The target is a four helix bundle protein from an unclassified Microcoleus.

Target sequence: MSHREQYIWQRGIYLCQLCYELTKSFHPSELYGITSQIRCASVSIPANIAEGYGRVTRQEYIRYLRIALGSLRELDTHLVISEKVGFAAL

Starting nanobody, numbered sequentially rather than by an antibody scheme: QVQLQESGGGLVQAGGSLRLSCAASGSSIRNYATGWYRQAPGKLRELVAAIFRSGNTSYADSVKGRFTISRDNAKNTVYLQMNSLKAEDTAVYYCNAPRLSSYLLREYWGQGTQVTVSS

The predicted pose of the binder on its target:
């Protein structure tokens, strides 16, 4: 059974795709600004889910899921900022 | 804000085809990514196909080459063409429109339509 069969990993990949689609419409001047921040946070979510799946103990698995959750909260913050400063009409 | 209604499910023989429709109201479907999920009894929902605002598509490995997602903006409808159906495709199929919102990763779901593939 691979990590790719996990529902939460598949949801994380979908979230990344949504974030990349959203930020394609951002002004090119943000490429190394908020666009980079959103994309980086979004890719960290499924990456940490996959890393946790490869761990031997349940405690290590949970630790990586908590790291992924932290990245989700960071992404949420970046999306708030993008909306409030007018980069995105969500 | 958007309401979704699935249709087109039914009973079909293995190897057959069905086309599911996800009709949207209350908002234009072109403003959303749209996904089709399925859920078999005792299993979790799984994403089988998605179409993004750009028109790009994505498919689960289990349906690649057999299913095609498309969008008709004039009819405010997303379609799932399902060919070469197998017994394992039997499930309730749900249409989903996620909205990326900082406050809410809000998702709008339809009621579902049953697809049953008999051998």
């Amino acid at each position: 059974m691979s990590h790719r069969e996990q529902y939460i990993w598949q949801r994380g990949i979908y979230l990344c795709q949504l974030c990349y689609e959203l930020t394609k419409s951002f002004h090119p001047s943000e490429l190394y600004g908020i666009t980079s921040q959103i994309r980086c946070a979004s890719v960290s979510i499924p990456a940490n889910i996959a890393e946790g799946y490869g761990r031997v103990t349940r405690q290590e698995y949970i630790r990586y899921l908590r790291i992924a959750l932290g990245s989700l909260r960071e992404l949420d913050t970046h999306l708030v900022i993008s909306e409030k400063v007018g980069f995105a009409a969500l | 804000q958007v309401q979704l209604q699935e249709s087109g499910g039914g009973l079909v023989q293995a190897g057959g085809s069905l086309r599911l429709s996800c009709a949207a109201s209350g908002s234009s479907i072109r403003n959303y990514a749209t996904g089709w999920y399925r859920q078999a009894p005792g299993k979790l929902r799984e994403l089988v196909a998605a179409i993004f605002r750009s028109g790009n598509t994505s498919y689960a490995d289990s349906v690649k080459g057999r299913f095609t997602i498309s969008r008709d903006n004039a009819k405010n409808t997303v379609y799932l063409q399902m060919n070469s159906l197998k017994a394992e495709d039997t499930a309730v199929y749900y249409c989903n429109a996620p909205r990326l919102s900082s406050y809410l990763l809000r998702e709008y779901w339809g009621q579902g339509t049953q697809v049953t593939v008999s051998s």

Every structure and binding outcome here is a computed prediction, and none was measured.

Judge the Arg30Ser mutant: does predicted binding to the target drop? No, it holds steady. Position 30 lies in the binder's first binding loop, CDR1, where neither arginine nor serine makes a lasting contact with the target, so losing the charge apparently costs little. The starting design remains the best so far.

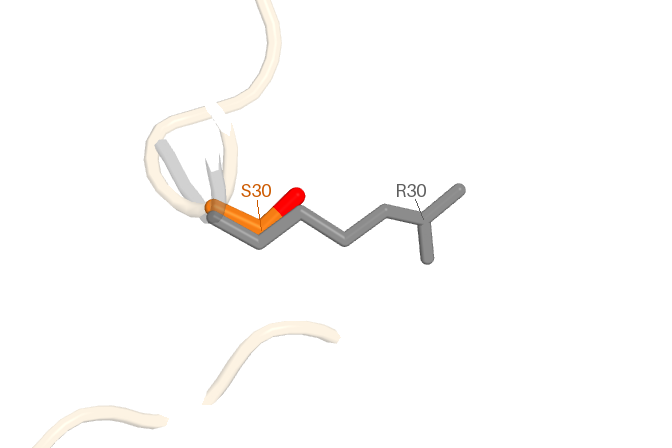
Arg30Ser, with no target residue near enough to draw; close-ups show old side chains in gray, new ones in orange and target residues in blue. Here and below, any dashes link polar atoms that lie close in one sampled model; the text follows the consensus of the predictions, so the two can differ.

How is the predicted favourability of binding affected by Arg53Asn + Ser54Asp + Ser101Asp + Tyr103Asn? It falls steeply, and the mutations are dropped. In CDR2, the binder's Ser54 had hydrogen-bonded to target Glu21, while Arg53 grazed target Leu22. In CDR3, Ser101 and Tyr103 lay at the edge of target Asp76. The mutant has no reliable placement. Two new aspartates beside acidic target residues may cause repulsion, though no single mutation can be blamed.

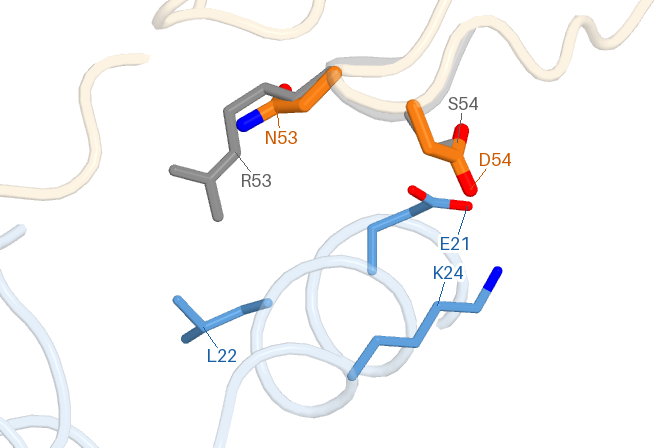
Arg53Asn and Ser54Asp, overlaid on the earlier pose, with target Glu21, Leu22 and Lys24.

How does the Leu105Tyr mutant bind in the model, compared with the best design so far? About equally well. The binder's Leu105, in CDR3, has no stable partner, whereas tyrosine hydrogen-bonds to target Arg11. Meanwhile binder Ser102 stops packing against target Val80, so gain and loss may cancel. The mutation is not adopted.

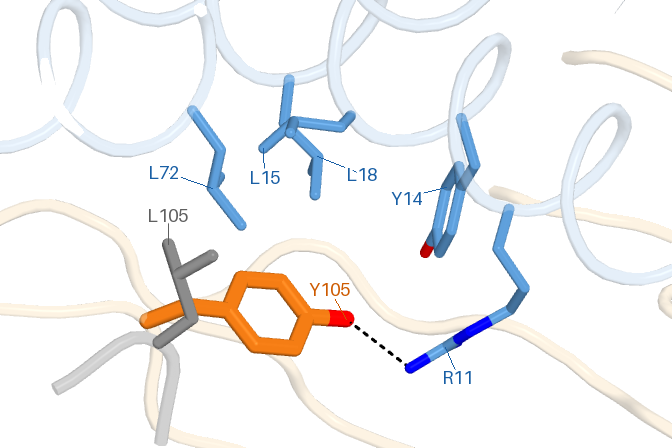
Leu105Tyr with target Arg11, Tyr14, Leu15, Leu18 and Leu72.

Could Gly35Leu + Arg99Tyr give the binder a tighter predicted hold on the target? No, a far looser one, with no dependable bound structure. The binder's Gly35, in CDR1, sits just against target Tyr14, where leucine may not fit. In CDR3, tyrosine replaces an arginine that hydrogen-bonded to the backbone of target Leu90. Either could be responsible, and neither is kept.

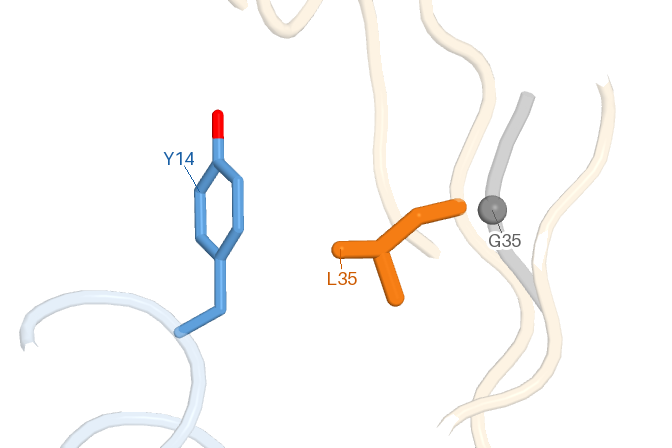
Gly35Leu with target Tyr14.

Judge the Ser101Gly mutant: does predicted binding drop? No, it stays level. The binder's Ser101 only brushes target Asp76 and Leu90, and glycine does likewise while also skimming target Leu79. Binder Arg99 gains packing against target Leu90, without a clear benefit. The serine hydroxyl seems dispensable, and the starting design stays in place.

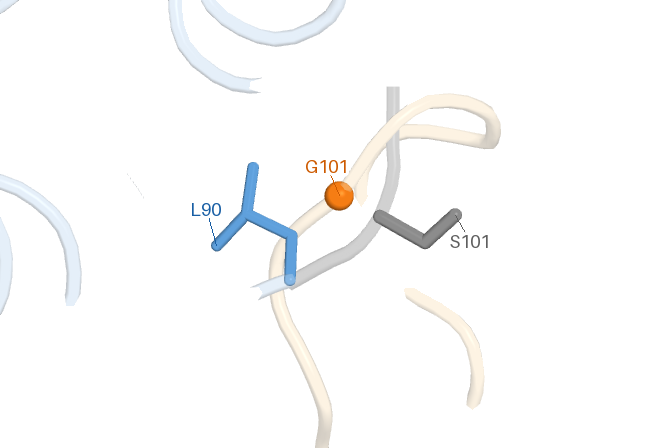
Ser101Gly with target Leu90.

How is the computed favourability of binding affected by Phe52Ser + Pro98Asp + Leu100Phe + Tyr103Ser? It goes down sharply, and the set is discarded. The binder's Phe52, in CDR2, had rested on target Tyr14, Gln17, Leu18 and Glu21. In CDR3, Pro98 covered target Tyr14 and Leu18, Leu100 covered target Leu18, Cys19 and Leu22, and Tyr103 was marginal. The mutant finds no convincing position. Removing a ring, adding a charge and enlarging a leucine could each disrupt this largely nonpolar patch.

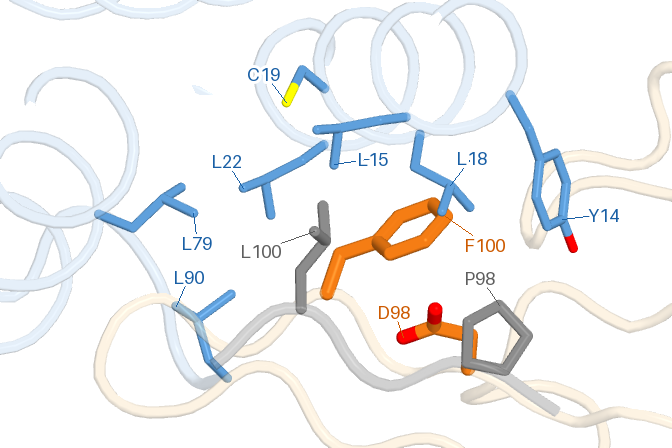
Leu100Phe and Pro98Asp, overlaid on the earlier pose, with target Tyr14, Leu15, Leu18, Cys19, Leu22, Leu79 and Leu90.

Describe how the Thr34Ile + Ser54Thr + Pro98Met + Ser102Arg mutant binds compared with the best design so far. It is predicted to bind more tightly, and all four mutations are carried forward. The binder's Arg102 forms a salt bridge with target Glu83, where serine offered a hydrogen bond and packing against target Val80. Thr54 keeps serine's hydrogen bond to target Glu21, adding packing and a backbone hydrogen bond. Met98 covers target Tyr14 and Leu18 as proline did, and Ile34, in CDR1, still only grazes target Tyr14.

Nearby, binder Arg53 engages target Glu21 as binder Phe52 and Asn56 let go of it. Binder Arg99 bonds to the backbone of target Ala89, and framework Leu47 loses its packing against target Tyr14. Better pairing with the two target glutamates is a plausible explanation, but the credit belongs to the set.

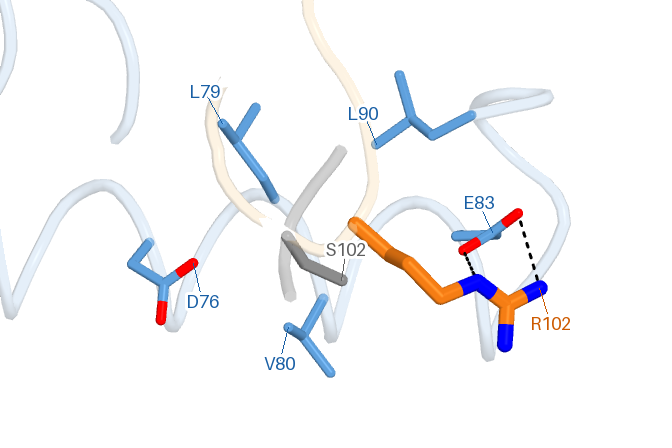
Ser102Arg with target Asp76, Leu79, Val80, Glu83 and Leu90.

Could Arg30Ser + Ser101Gly give the binder a tighter predicted hold? Yes, a tighter hold, and this becomes the best design so far. Binder position 30 still has no stable contact, and Gly101 brushes target Leu90, where serine brushed both Leu79 and Leu90. Binder Met98 gains packing against target Arg11. Glycine may let CDR3 settle differently, but the contacts explain little. Each mutation was neutral alone in the starting design, so either their pairing or the new background seems to matter.

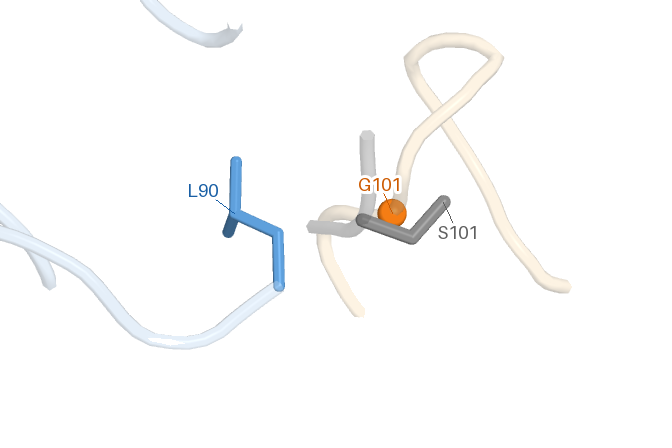
Ser101Gly with target Leu90.

Judge the Ser30Arg + Ile34Thr + Thr54Ser + Arg102Gly mutant: does predicted binding drop? Yes, it drops, and the mutant is set aside. The binder's Gly102 makes a backbone hydrogen bond to target Glu83 in place of the salt bridge. Ser54 keeps only its plain hydrogen bond to target Glu21, and binder Arg53 loses its backbone bond there. Contacts at positions 30 and 34 are unchanged. New hydrogen bonds from binder Asn56 to target Glu21 and from Ser58 to target Gln17 apparently fail to compensate.

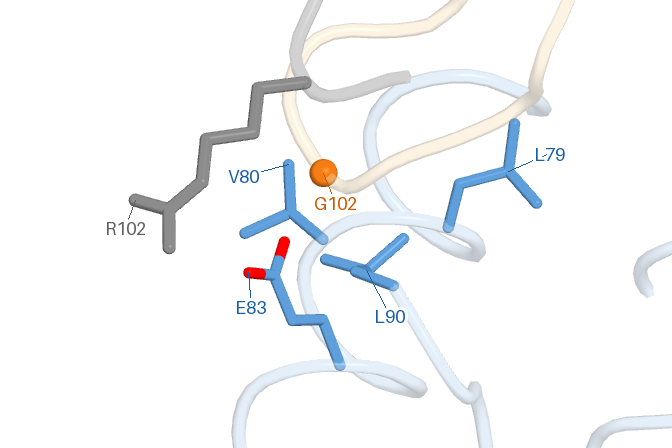
Arg102Gly with target Leu79, Val80, Glu83 and Leu90.

How is the predicted favourability of binding affected by Arg106Asp? It is essentially unaffected. Neither residue at this CDR3 position of the binder keeps in contact with the target, which probably explains why a charge reversal is tolerated. Binder Tyr37 gains packing against target Arg11, while binder Arg99 loses its bond to target Ala89. Arg106 stays.

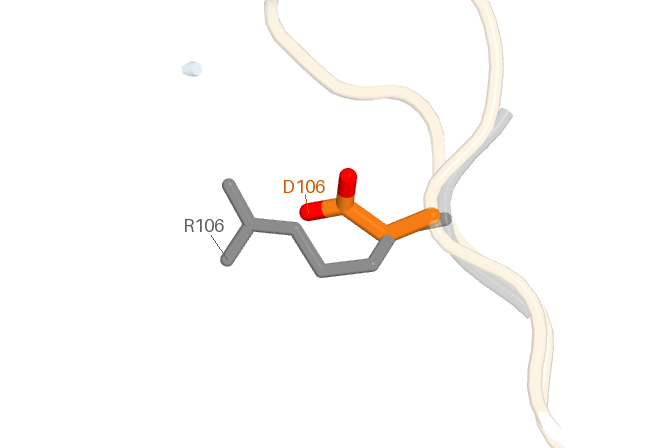
Arg106Asp, with no target residue near enough to draw.

How does the Arg53Leu mutant bind compared with the best design so far? It is expected to bind more weakly, so arginine is retained. The binder's Arg53 packs against target Glu21 and shares a backbone hydrogen bond with it, while leucine merely skims target Leu18 and Glu21. Packing is also lost between binder Phe52 and target Leu18, and between binder Leu100 and target Leu79. A shorter, uncharged side chain seems a poor partner for the glutamate.

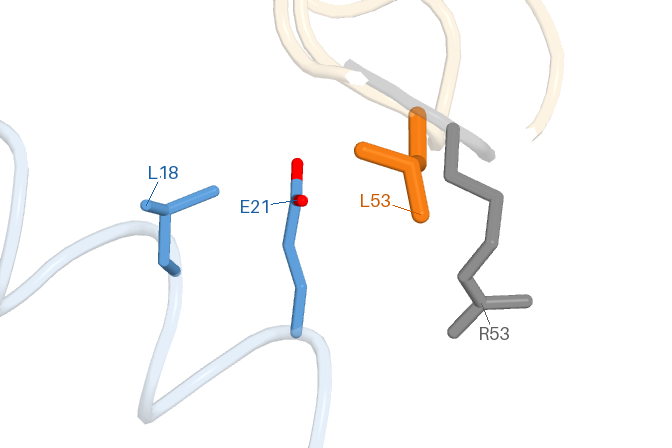
Arg53Leu with target Leu18 and Glu21.

Could Thr54Lys + Leu104His give the binder a tighter modelled hold? No, a much looser one, and both are rejected. The binder's Thr54 had fitted closely against target Glu21, and Leu104, in CDR3, against target Leu72, Leu75 and Asp76. The mutant cannot be placed with confidence. Lysine may be too long to replace threonine despite its attractive charge, or histidine too polar for the target's leucines.

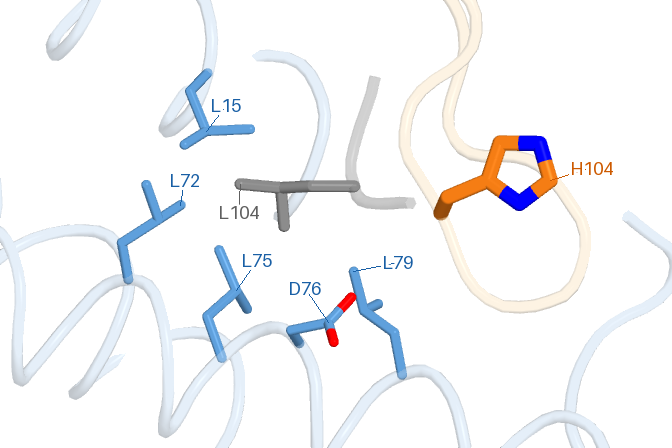
Leu104His with target Leu15, Leu72, Leu75, Asp76 and Leu79.

Judge the Arg99Ile + Leu104Asn mutant: does predicted binding drop? Yes, it drops heavily, leaving no trustworthy complex. Isoleucine's side chain cannot make the hydrogen bond that binder Arg99 makes to the backbone of target Ala89, and asparagine puts a polar amide where binder Leu104 met target Leu72 and Leu75. Their effects cannot be separated, and neither is kept.

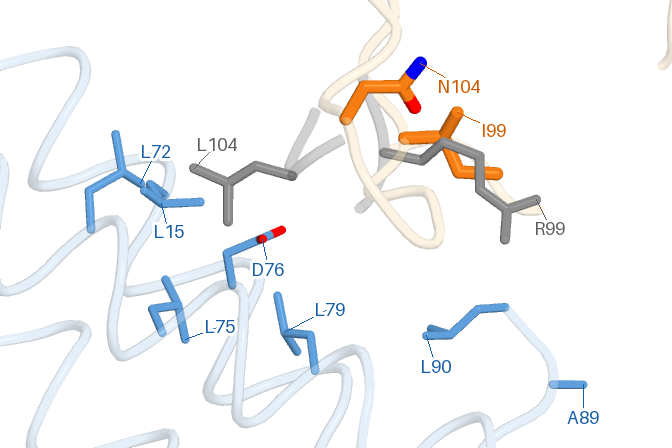
Leu104Asn and Arg99Ile with target Leu15, Leu72, Leu75, Asp76, Leu79, Ala89 and Leu90.

How is the computed favourability of binding affected by Arg53Lys? It barely moves. The binder's Lys53 preserves both the packing and the backbone hydrogen bond with target Glu21, although neighbouring Thr54 loses one hydrogen bond to that residue. Another long, positive side chain thus seems able to do arginine's job. With no gain, Arg53 stays.

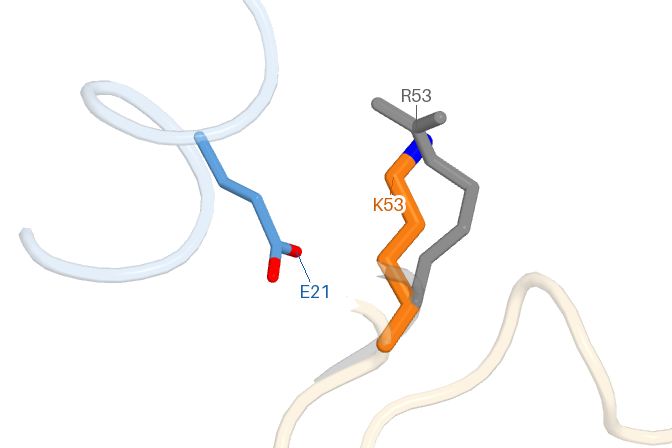
Arg53Lys with target Glu21.

Describe how the Arg53Tyr mutant binds compared with the best design so far. It is predicted to bind more weakly and is not adopted. The binder's Tyr53 packs against target Leu18 and Glu21 but lacks the backbone hydrogen bond. Binder Asn56 regains a bond to target Glu21, yet binder Arg102 loses its salt bridge to target Glu83 and Leu100 loses target Leu79. Together with leucine and lysine, this suggests that position 53 benefits from flexible reach and positive charge more than from bulk.

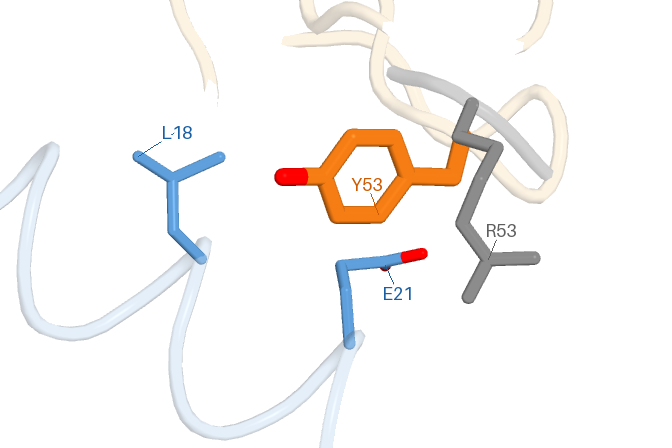
Arg53Tyr with target Leu18 and Glu21.

Could Asn56Asp + Arg99Gln + Leu100Ser + Glu107Trp give the binder a tighter predicted hold? No, a far looser one, with no settled binding position. The binder's Asn56 had no lasting contact, but Arg99 bonded to target Ala89, Leu100 nestled among target Leu18, Cys19, Leu22 and Leu79, and Glu107, in CDR3, formed a salt bridge with target Arg11. Serine is small and polar, and tryptophan has no charge, so several anchors are probably lost together. The set is dropped.

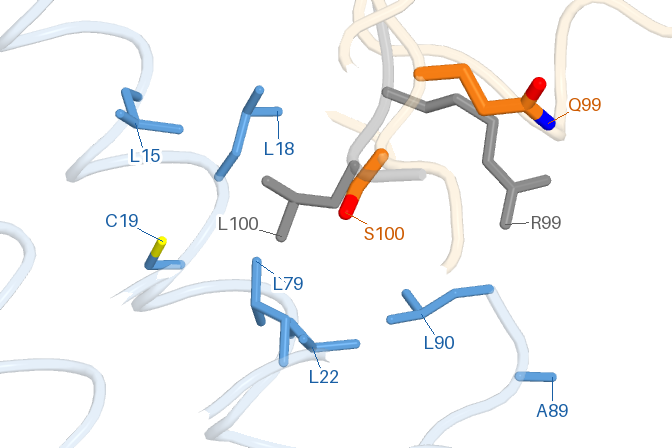
Leu100Ser and Arg99Gln, overlaid on the earlier pose, with target Leu15, Leu18, Cys19, Leu22, Leu79, Ala89 and Leu90.

Judge the Ser58Arg + Gly101Ile + Leu104Phe + Leu105Ile mutant: does predicted binding drop? Yes, by a wide margin, and no credible complex emerges. The binder's Ser58, in CDR2, and Gly101 had lightly touched target Gln17 and Leu90, respectively. Leu104 lay against target Leu72, Leu75 and Asp76, and Leu105 against target Leu15. Three side chains grow and another branches differently, so crowding is plausible, though its source is unclear. None is kept.

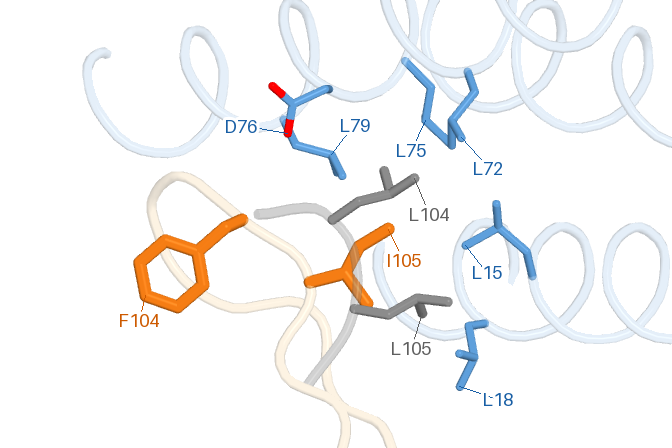
Leu104Phe and Leu105Ile with target Leu15, Leu18, Leu72, Leu75, Asp76 and Leu79.

How is the predicted favourability of binding affected by Leu105Tyr in the best design so far? It goes up, and the mutation is kept. The binder's Leu105 packed against target Leu15, whereas tyrosine only grazes target Arg11. The gains lie elsewhere: binder Arg102 adds packing against target Glu83, and binder Leu104 a backbone hydrogen bond with target Asp76, although Met98 loses its packing against target Arg11. Tyrosine may help by reseating CDR3. It was neutral in the starting design, so its value appears to depend on the surrounding sequence.

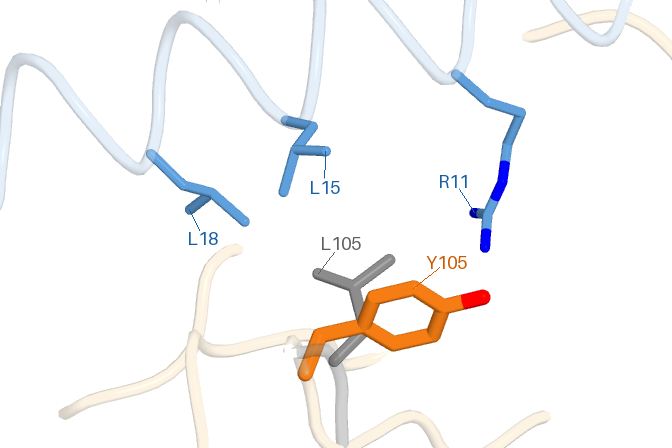
Leu105Tyr with target Arg11, Leu15 and Leu18.

The best design overall carries Arg30Ser + Thr34Ile + Ser54Thr + Pro98Met + Ser101Gly + Ser102Arg + Leu105Tyr. It is predicted to bind far better than the start, with moderate confidence in the modelled interface.

Its sequence: QVQLQESGGGLVQAGGSLRLSCAASGSSISNYAIGWYRQAPGKLRELVAAIFRTGNTSYADSVKGRFTISRDNAKNTVYLQMNSLKAEDTAVYYCNAMRLGRYLYREYWGQGTQVTVSS

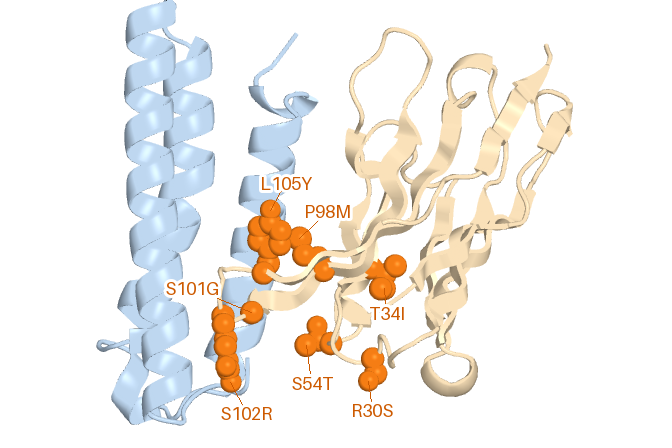
The whole final complex, with the target pale blue, the binder pale orange and side chains that differ from the start as orange spheres.

The predictions favor a binder that covers the nonpolar faces of the target's helices. Binder Phe52 and Met98 lie on target Tyr14 and Leu18, with Ala33, Leu47 and Ala50 also against Tyr14. Binder Leu100 fits among target Leu18, Cys19, Leu22 and Leu79, and Leu104 among target Leu15, Leu72, Leu75 and Asp76. Framework Tyr37 and Arg45 add packing against target Tyr7.

Around this core, the predictions favor complementary polar groups: binder Arg102 for target Glu83, Glu107 and Tyr37 for target Arg11, and Arg99 for the backbone of target Ala89. Target Glu21 is served by binder Thr54 and by arginine or lysine at position 53, where leucine and tyrosine weaken predicted binding. Binder Ser30, Gly101 and Tyr105 make little direct contact and appear to help only in combination with other changes.

The predictions argue against placing acids near target Glu21 or Asp76, crowding binder positions 35 and 101, and replacing Arg99, Leu100 or Leu104, even with a larger hydrophobic residue. These warnings come from mutants with several changes at once, so they are less certain than the preference at position 53.